A phenylalanine on a beta strand lies at the centre of this site on Cas2, a CRISPR-associated endonuclease from Candidatus Nomurabacteria. The starting design, an 82-residue minibinder, lays its second strand alongside that target strand and its first helix across the neighbouring sheet.

Target sequence: MKQPYWERATFTELIISHLLSCKSKSLQTKILRNLVEGRDKQKKQAFSQSLYRLKKQGFIKLIKDDIVLDHKKYINAKSTSTYFKKEENTDGVMVMFDIPEEKRKIRDWLRKQLKLWGFIMIQQSVWFGKGKLTDNFKNHLELLGIKKNIKIFSAVKIKI

Starting binder sequence: MEEEELRRLYRLLMEAAKAFAKVLGFTEEETKELEKKFAEVYRIYALAELSGLPGKATQEIEFEFAGWRFTFEFDIEPEEEE

A model of the two together, with the target as the first chain:
Amino acid sequence: MKQPYWERATFTELIISHLLSCKSKSLQTKILRNLVEGRDKQKKQAFSQSLYRLKKQGFIKLIKDDIVLDHKKYINAKSTSTYFKKEENTDGVMVMFDIPEEKRKIRDWLRKQLKLWGFIMIQQSVWFGKGKLTDNFKNHLELLGIKKNIKIFSAVKIKI
Amino acid sequence: MEEEELRRLYRLLMEAAKAFAKVLGFTEEETKELEKKFAEVYRIYALAELSGLPGKATQEIEFEFAGWRFTFEFDIEPEEEE
Repeated sequence: MKQPYWERATFTELIISHLLSCKSKSLQTKILRNLVEGRDKQKKQAFSQSLYRLKKQGFIKLIKDDIVLDHKKYINAKSTSTYFKKEENTDGVMVMFDIPEEKRKIRDWLRKQLKLWGFIMIQQSVWFGKGKLTDNFKNHLELLGIKKNIKIFSAVKIKI
Repeated sequence: MEEEELRRLYRLLMEAAKAFAKVLGFTEEETKELEKKFAEVYRIYALAELSGLPGKATQEIEFEFAGWRFTFEFDIEPEEEE
């Protein structure tokens, strides 16, 4: 039984997802609020609180009426602690993707993340790393709308 | 969802099998057998995807080979209604 990610995602995750999917470097605050709050207007305070936290953490800047994501700071802060755990044992993970060109910005983000985690590109769009990809990573792929474009396989050594 | 997408997935799965075999140090015979196992995984996924059966959200396919357990997780999204 699969729940829509929208019901599980925090407002912070939704805000970041829209900023990463946006063609421009910025998005108007009013537009982003409408995209994130959707039909649940009781969550208006949660949006403002999430935006304030992201600003205080330095992940976004509010310039005029626009929100600008600091991509470099966000990628570095999220990529090493939340999405991938390096393993000292023999566990291996293969990541394969076929992301369409209109999502090139998200594809470039994914390649940078894999590289930062020490994955090796075996072939174009086929990467291998030692460790485990977390549920947070898989949920983030769903948020970015690319979960169906990515296949993840694991290999775990059996102790007998 | 298309035959072209399935053909690309097949190619990627075969490339992944060779990559795993190389990294794990499999012999040539073990590599060929692993490729057969990955081809089997593809066949199971392709049948489920083409059937479009409702109620399947995630399919997990698992096998053991040469001292390793391989786990594949696929999301099968049935076509929304009428």

Nothing here has been assayed: all structures and effects on binding are model predictions. The central phenylalanine is the target's Phe153. In the text, residues numbered 90 and above are the target's, and lower numbers are the binder's. Each design is compared with its parent, the best design up to that point.

## Design 1: E15Q, F20D

Both edits fall in the first helix, where Glu15 touches the target's Gln123 and Phe20 rests against Met94, Phe128, Phe153 and Ala155. Against the parent, this variant ranks lower for predicted binding. Gln15 adds a hydrogen bond to Gln123, but Asp20 loses Phe128 and Ala155. A short, charged side chain probably suits this hydrophobic patch poorly.

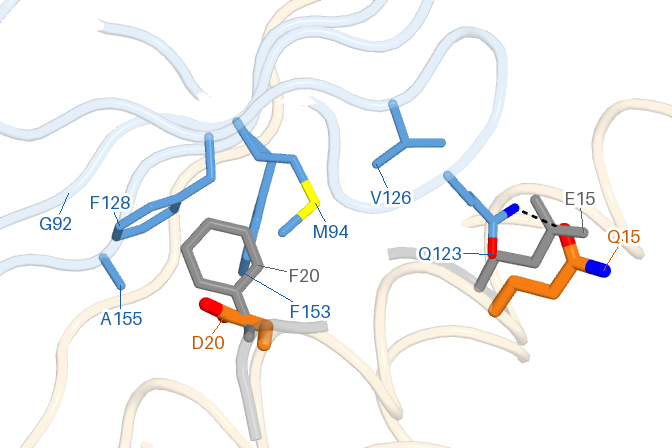
F20D and E15Q near the target's Met94, Gln123, Phe128 and Phe153, with old side chains gray, new ones orange and target residues blue. Here and below, any dashes link polar atoms that lie close in one sampled model; a bond that most other predictions lack is treated as absent in the text.

## Design 2: F20K, E77D

Phe20 becomes lysine, and Glu77, a loop residue without a steady target contact, becomes aspartate. The variant shows reduced predicted binding. Asp77 forms a salt bridge with Lys148, but Lys20 keeps only Met94. The patch appears to prefer the ring to a charge of either sign.

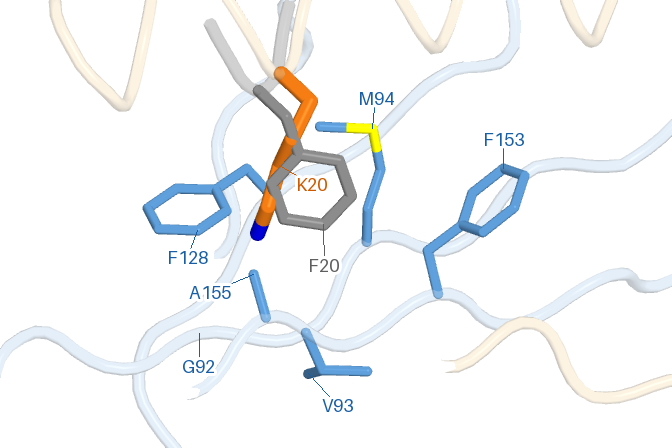
F20K with the target's Met94, Phe128, Phe153 and Ala155.

## Design 3: R8N, G67M, W68M

Arg8 in the first helix forms a salt bridge with Asp98. The backbone of loop residue Gly67 hydrogen-bonds to Ile158, and Trp68, opening the second strand, covers Thr90 and Ala155 through Lys157. After these edits, the binder is predicted to hold the target far more loosely. The model cannot place it reliably, so contacts offer no explanation. Losing glycine may strain the turn, but no edit is isolated.

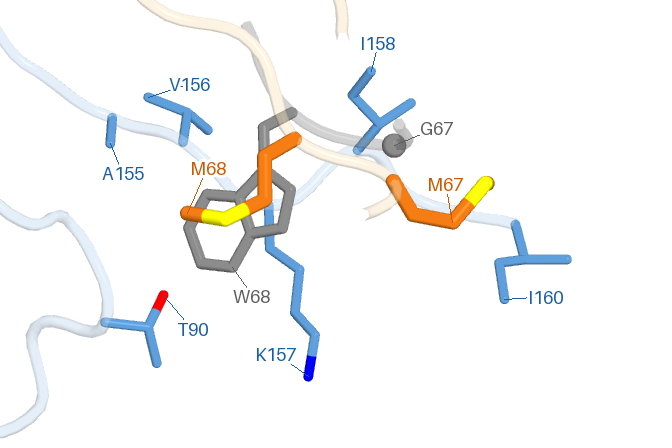
W68M and G67M near the target's Thr90, Ala155, Val156, Lys157 and Ile158.

## Design 4: F72E

Phe72, in the second strand, leans on the target's Phe153. Introduced into the parent, F72E roughly preserves predicted binding. Glu72 still touches Phe153, and Glu15 gains a hydrogen bond to Gln123. The ring at 72 seems dispensable in this background.

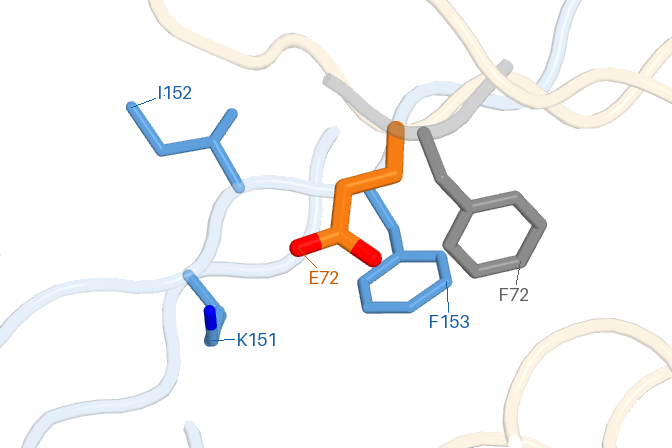
F72E beside the target's Lys151, Ile152 and Phe153.

## Design 5: E15L

Glu15, which lies against Gln123, becomes leucine. The variant ranks above the parent for predicted binding, and E15L is carried forward. Leu15 keeps that contact, Phe63 and Phe70 now reach Phe153, and Phe20 reaches Val93, although Leu12 leaves Met96. A nonpolar side chain is probably easier to bury here than a carboxylate.

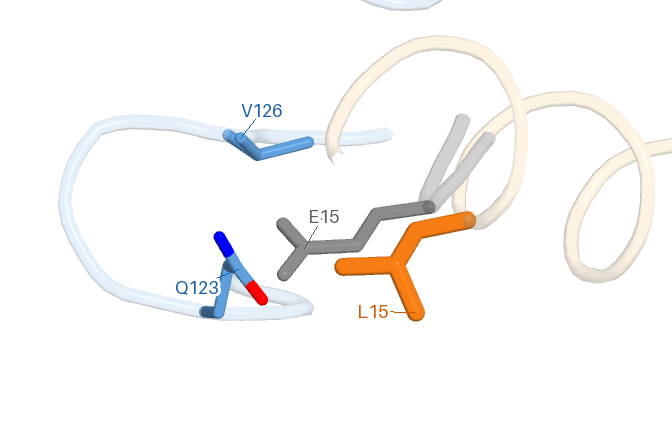
E15L with the target's Gln123 and Val126.

## Design 6: F38W, F63L

Phe38 in the second helix and Phe63 in the first strand both touch Phe153. Predicted binding is essentially unchanged, and the parent stays. Trp38 keeps the contact, while Leu63 and the binder's Val41 lose it. The larger ring may offset the smaller leucine.

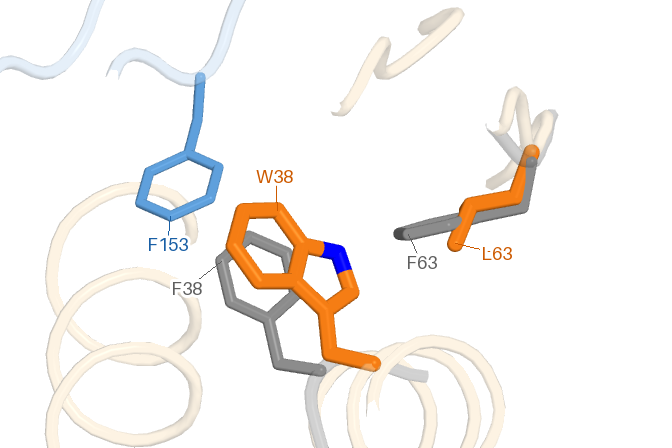
F38W and F63L around the target's Phe153.

## Design 7: W68Q, F72I

Trp68 covers Thr90 and Ala155 through Lys157, while Phe72 now touches both Lys151 and Phe153. With these edits, the binder's modelled hold is looser than the parent's. Gln68 retains only Lys157, hydrogen-bonding to its backbone, and Ile72 loses Lys151. Reduced coverage at either position could be responsible.

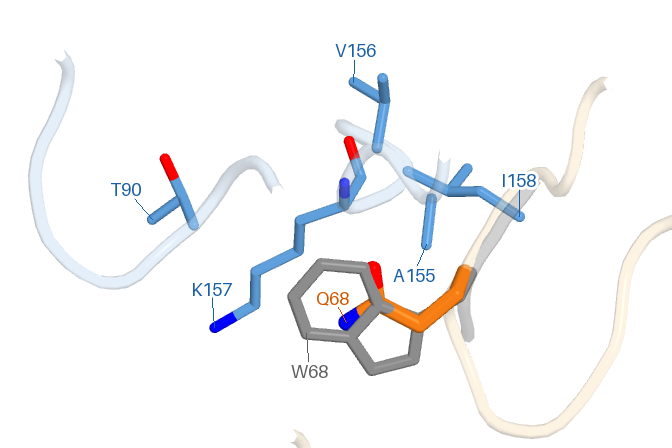
W68Q near the target's Thr90, Ala155, Val156 and Lys157.

## Design 8: L15V, V23I

In the first helix, Leu15 touches Gln123 and Val23 touches Phe128. Together the edits tighten predicted binding, and both are carried forward. Val15 reaches Val126 as well as Gln123, Ile23 stays on Phe128, and Leu12 returns to Met96. Trimming one side chain and enlarging the other may seat the helix better.

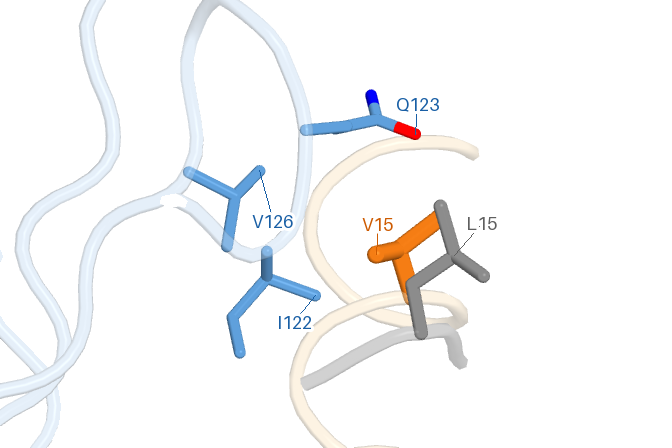
L15V with the target's Ile122, Gln123 and Val126.

## Design 9: I23Q, T71M

Ile23 rests on Phe128, and Thr71 in the second strand pairs with Ser154 through its backbone. This variant ranks below the parent for predicted binding. Met71 preserves the pairing and adds contact with Ser154 and Val156. Gln23 still meets Phe128, but the helix loses Val126, so a polar group at 23 may unsettle it.

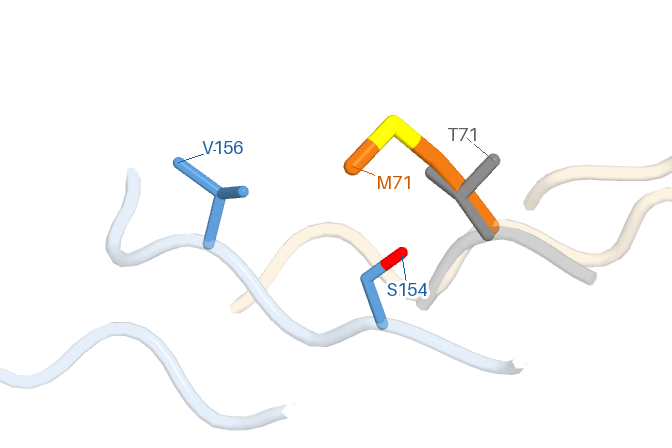
T71M beside the target's Ser154 and Val156.

## Design 10: R69L, F70A

In the second strand, Arg69 makes a backbone hydrogen bond with Val156 and touches Ile158, while Phe70 contacts Phe153 and Ala155. The variant shows greatly reduced predicted binding. Both new residues keep those partners, but first-helix contacts with Val126, Phe153 and Ser154 drop away. Removing the ring at 70 plausibly leaves a cavity that disturbs the helix.

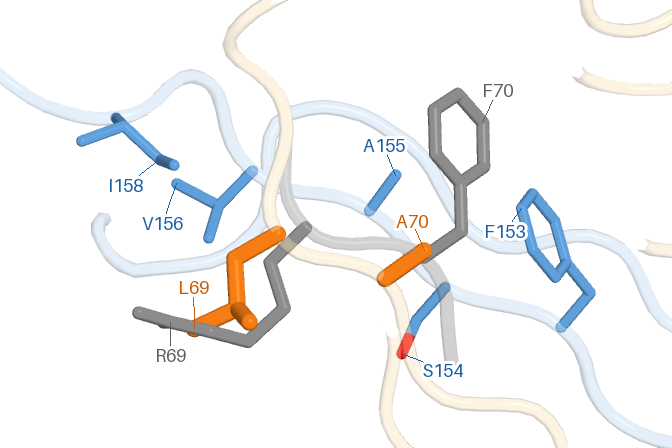
R69L and F70A along the target's Phe153, Ala155, Val156 and Ile158.

## Design 11: R8K, F20M, F72I

Arg8 pairs with Asp98, Phe20 touches Met94 and Phe153 through Ala155, and Phe72 meets Lys151 and Phe153. After the edits, the binder is expected to grip more loosely. Lys8 keeps the salt bridge, but Met20 loses Phe153 and Ser154, and Ile72 loses Lys151. Hydrophobicity alone may not replace a broad ring at 20, though the other edits could contribute.

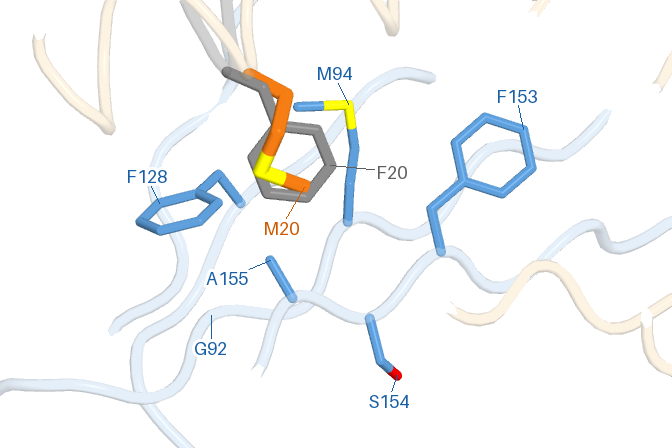
F20M among the target's Met94, Phe128, Phe153 and Ala155.

## Design 12: R69Y

Arg69, with its backbone bond to Val156 and contact with Ile158, now changes alone. R69Y leaves predicted binding about the same, and the parent stays. Tyr69 keeps both interactions. The charge seems unnecessary, which points toward F70A as the likelier cause in design 10.

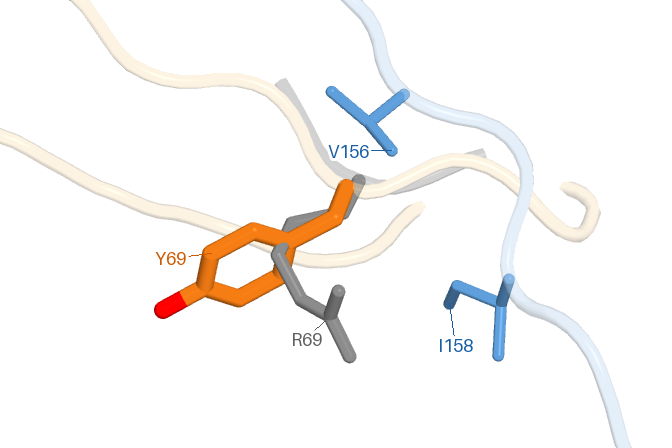
R69Y with the target's Val156 and Ile158.

## Design 13: R8Q, F38Y

Arg8 bridges to Asp98, and Phe38 touches Phe153. Compared with the parent, the variant ranks lower for predicted binding. Gln8 has no steady partner, and Tyr38 stays on Phe153 while Val41 leaves it. The lost charge pair or a hydroxyl in nonpolar surroundings could account for this.

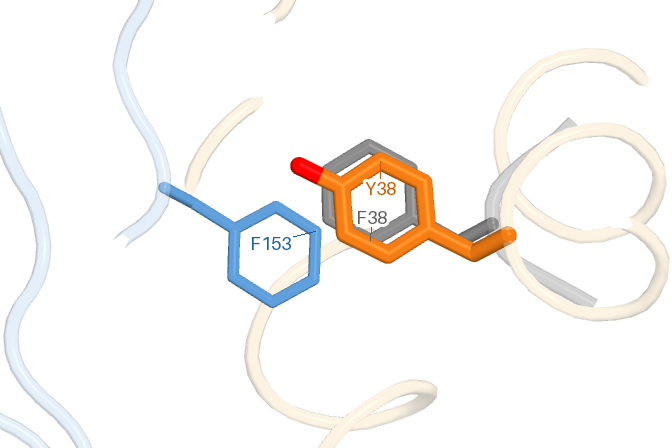
F38Y next to the target's Phe153.

## Design 14: T58D, D75Y

Thr58 in the first strand hydrogen-bonds to the target's Lys147, with which Asp75 in the second strand forms a salt bridge. The variant shows improved predicted binding, and both edits are carried forward. Asp58 takes over the salt bridge, while Tyr75 lies against Lys147 and Lys148. The pair probably serves both parts of lysine, the charged tip and the nonpolar stem.

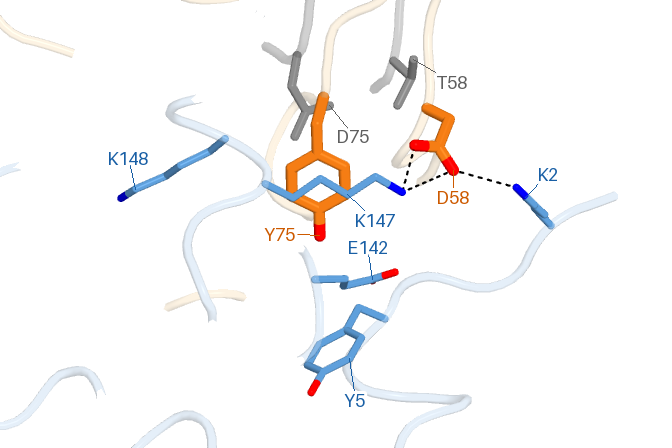
D75Y and T58D near the target's Glu142, Lys147 and Lys148.

## Design 15: A16L, W68R, F72Y

Ala16 in the first helix touches Met94, Trp68 covers Thr90 and Ala155 through Lys157, and Phe72 meets Lys151 and Phe153. With these edits, the predicted hold is looser. Leu16 and Tyr72 both reach Met96, and Arg68 forms a salt bridge with Asp91 while losing Thr90 and Ala155. The Arg8–Asp98 bridge disappears, perhaps because added bulk displaces the helix.

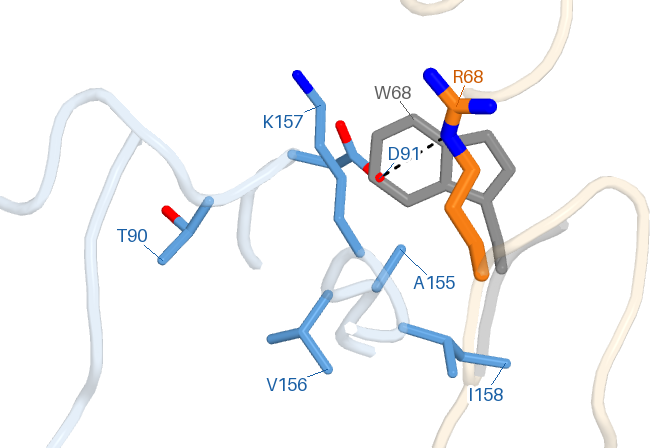
W68R near the target's Thr90, Asp91, Val156 and Lys157.

## Design 16: L9W, L13I, Q59Y

In the first helix, Leu9 touches Lys151 and Leu13 touches Met96 and Phe153. Gln59 in the first strand has no steady target contact. The edits tighten predicted binding, and all are carried forward. Trp9 spreads across Met96 through Asp98 and Asn149 through Lys151, whereas Ile13 only grazes its partners and Tyr59 finds none. The broad indole is the likeliest contributor, though it is never tested alone.

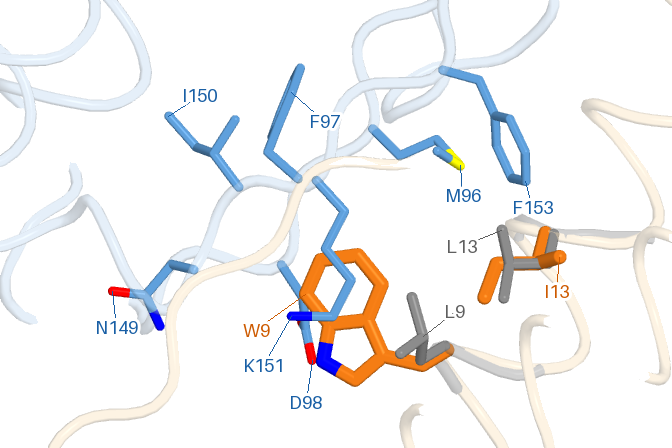
L9W and L13I with the target's Met96, Phe97, Asp98, Lys151 and Phe153.

## Design 17: E5R, W68S, E73Q

Glu5 in the first helix sits near the like-charged Asp98, and Trp68 covers its usual patch. Glu73 in the second strand bridges to Lys138 and pairs with the Ile152 backbone. The variant ranks about level for predicted binding, so the parent stays. Arg5 only brushes Asp98, Ser68 hydrogen-bonds to Asp91, and Gln73 hydrogen-bonds to both old partners. Relieved repulsion may offset lost contact, or Trp68 may matter less than its footprint suggests.

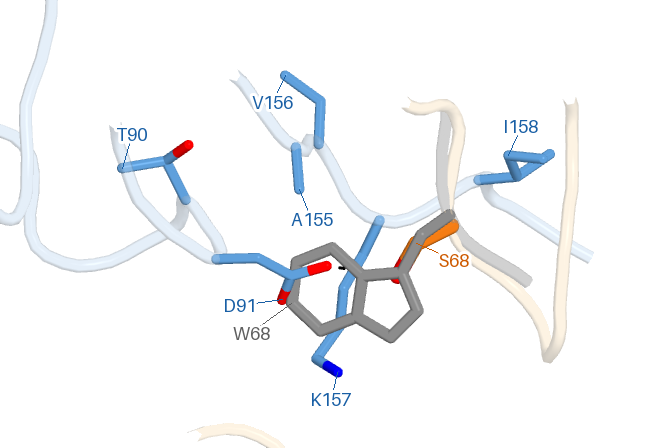
W68S near the target's Thr90, Asp91, Val156 and Lys157.

## Design 18: F38Y, Y45Q, F72V

Phe38 touches Phe153, Tyr45 in the second helix rests against and hydrogen-bonds to Lys151, and Phe72 meets both target residues. The variant shows reduced predicted binding. Tyr38 and Gln45 keep their contacts, but Val72 loses Lys151 and Val41 again leaves Phe153. Thinner packing around Lys151 or the added hydroxyl at 38 may be responsible.

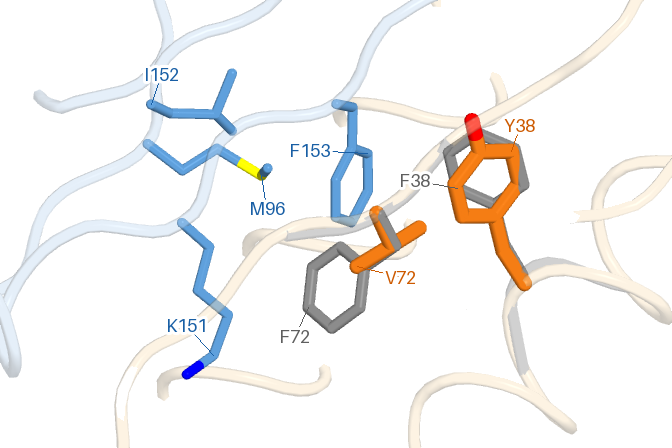
F72V and F38Y near the target's Met96, Lys151 and Phe153.

## What the predictions favor

Design 16 is the best overall, with a confidently modelled interface and predicted binding far above the start. It carries L9W, L13I, E15V, V23I, T58D, Q59Y and D75Y.

Final binder sequence: MEEEELRRWYRLIMVAAKAFAKILGFTEEETKELEKKFAEVYRIYALAELSGLPGKADYEIEFEFAGWRFTFEFYIEPEEEE

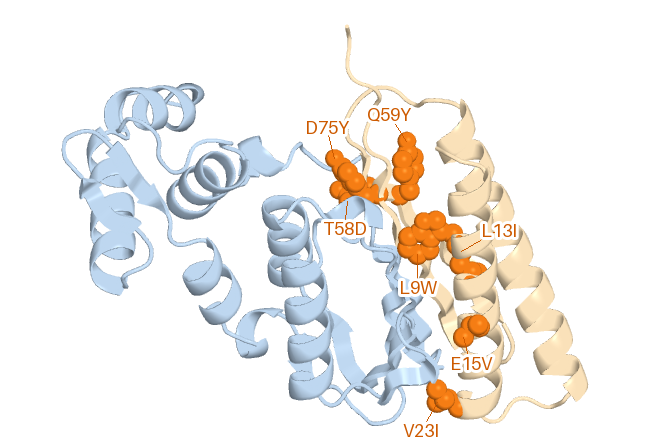
The final complex, with the target pale blue, the binder pale orange and side chains that differ from the start as orange spheres.

The predictions favor a binder that pairs its backbone with the target from Ile152 to Ile158, using positions 67, 69, 71 and 73, and covers the adjoining sheet with nonpolar side chains. These include phenylalanines at 20 and 70 near Phe153 and Ala155, tryptophan at 9 between Met96 and Lys151, and aliphatic residues at 15 and 23 facing Val126 and Phe128. At the rim, they favor a positive charge at 8 for Asp98, an acid at 58 for Lys147, and tyrosine at 75 along Lys147 and Lys148.

Position 69 accepts tyrosine, and 68 and 72 tolerate polar residues in some backgrounds. Changes to avoid include a charge at 20, alanine at 70, glutamine at 23, tyrosine at 38 and replacing Gly67, although each is tested only alongside other edits. New hydrogen bonds or salt bridges do not appear to repay lost packing at the centre of the site.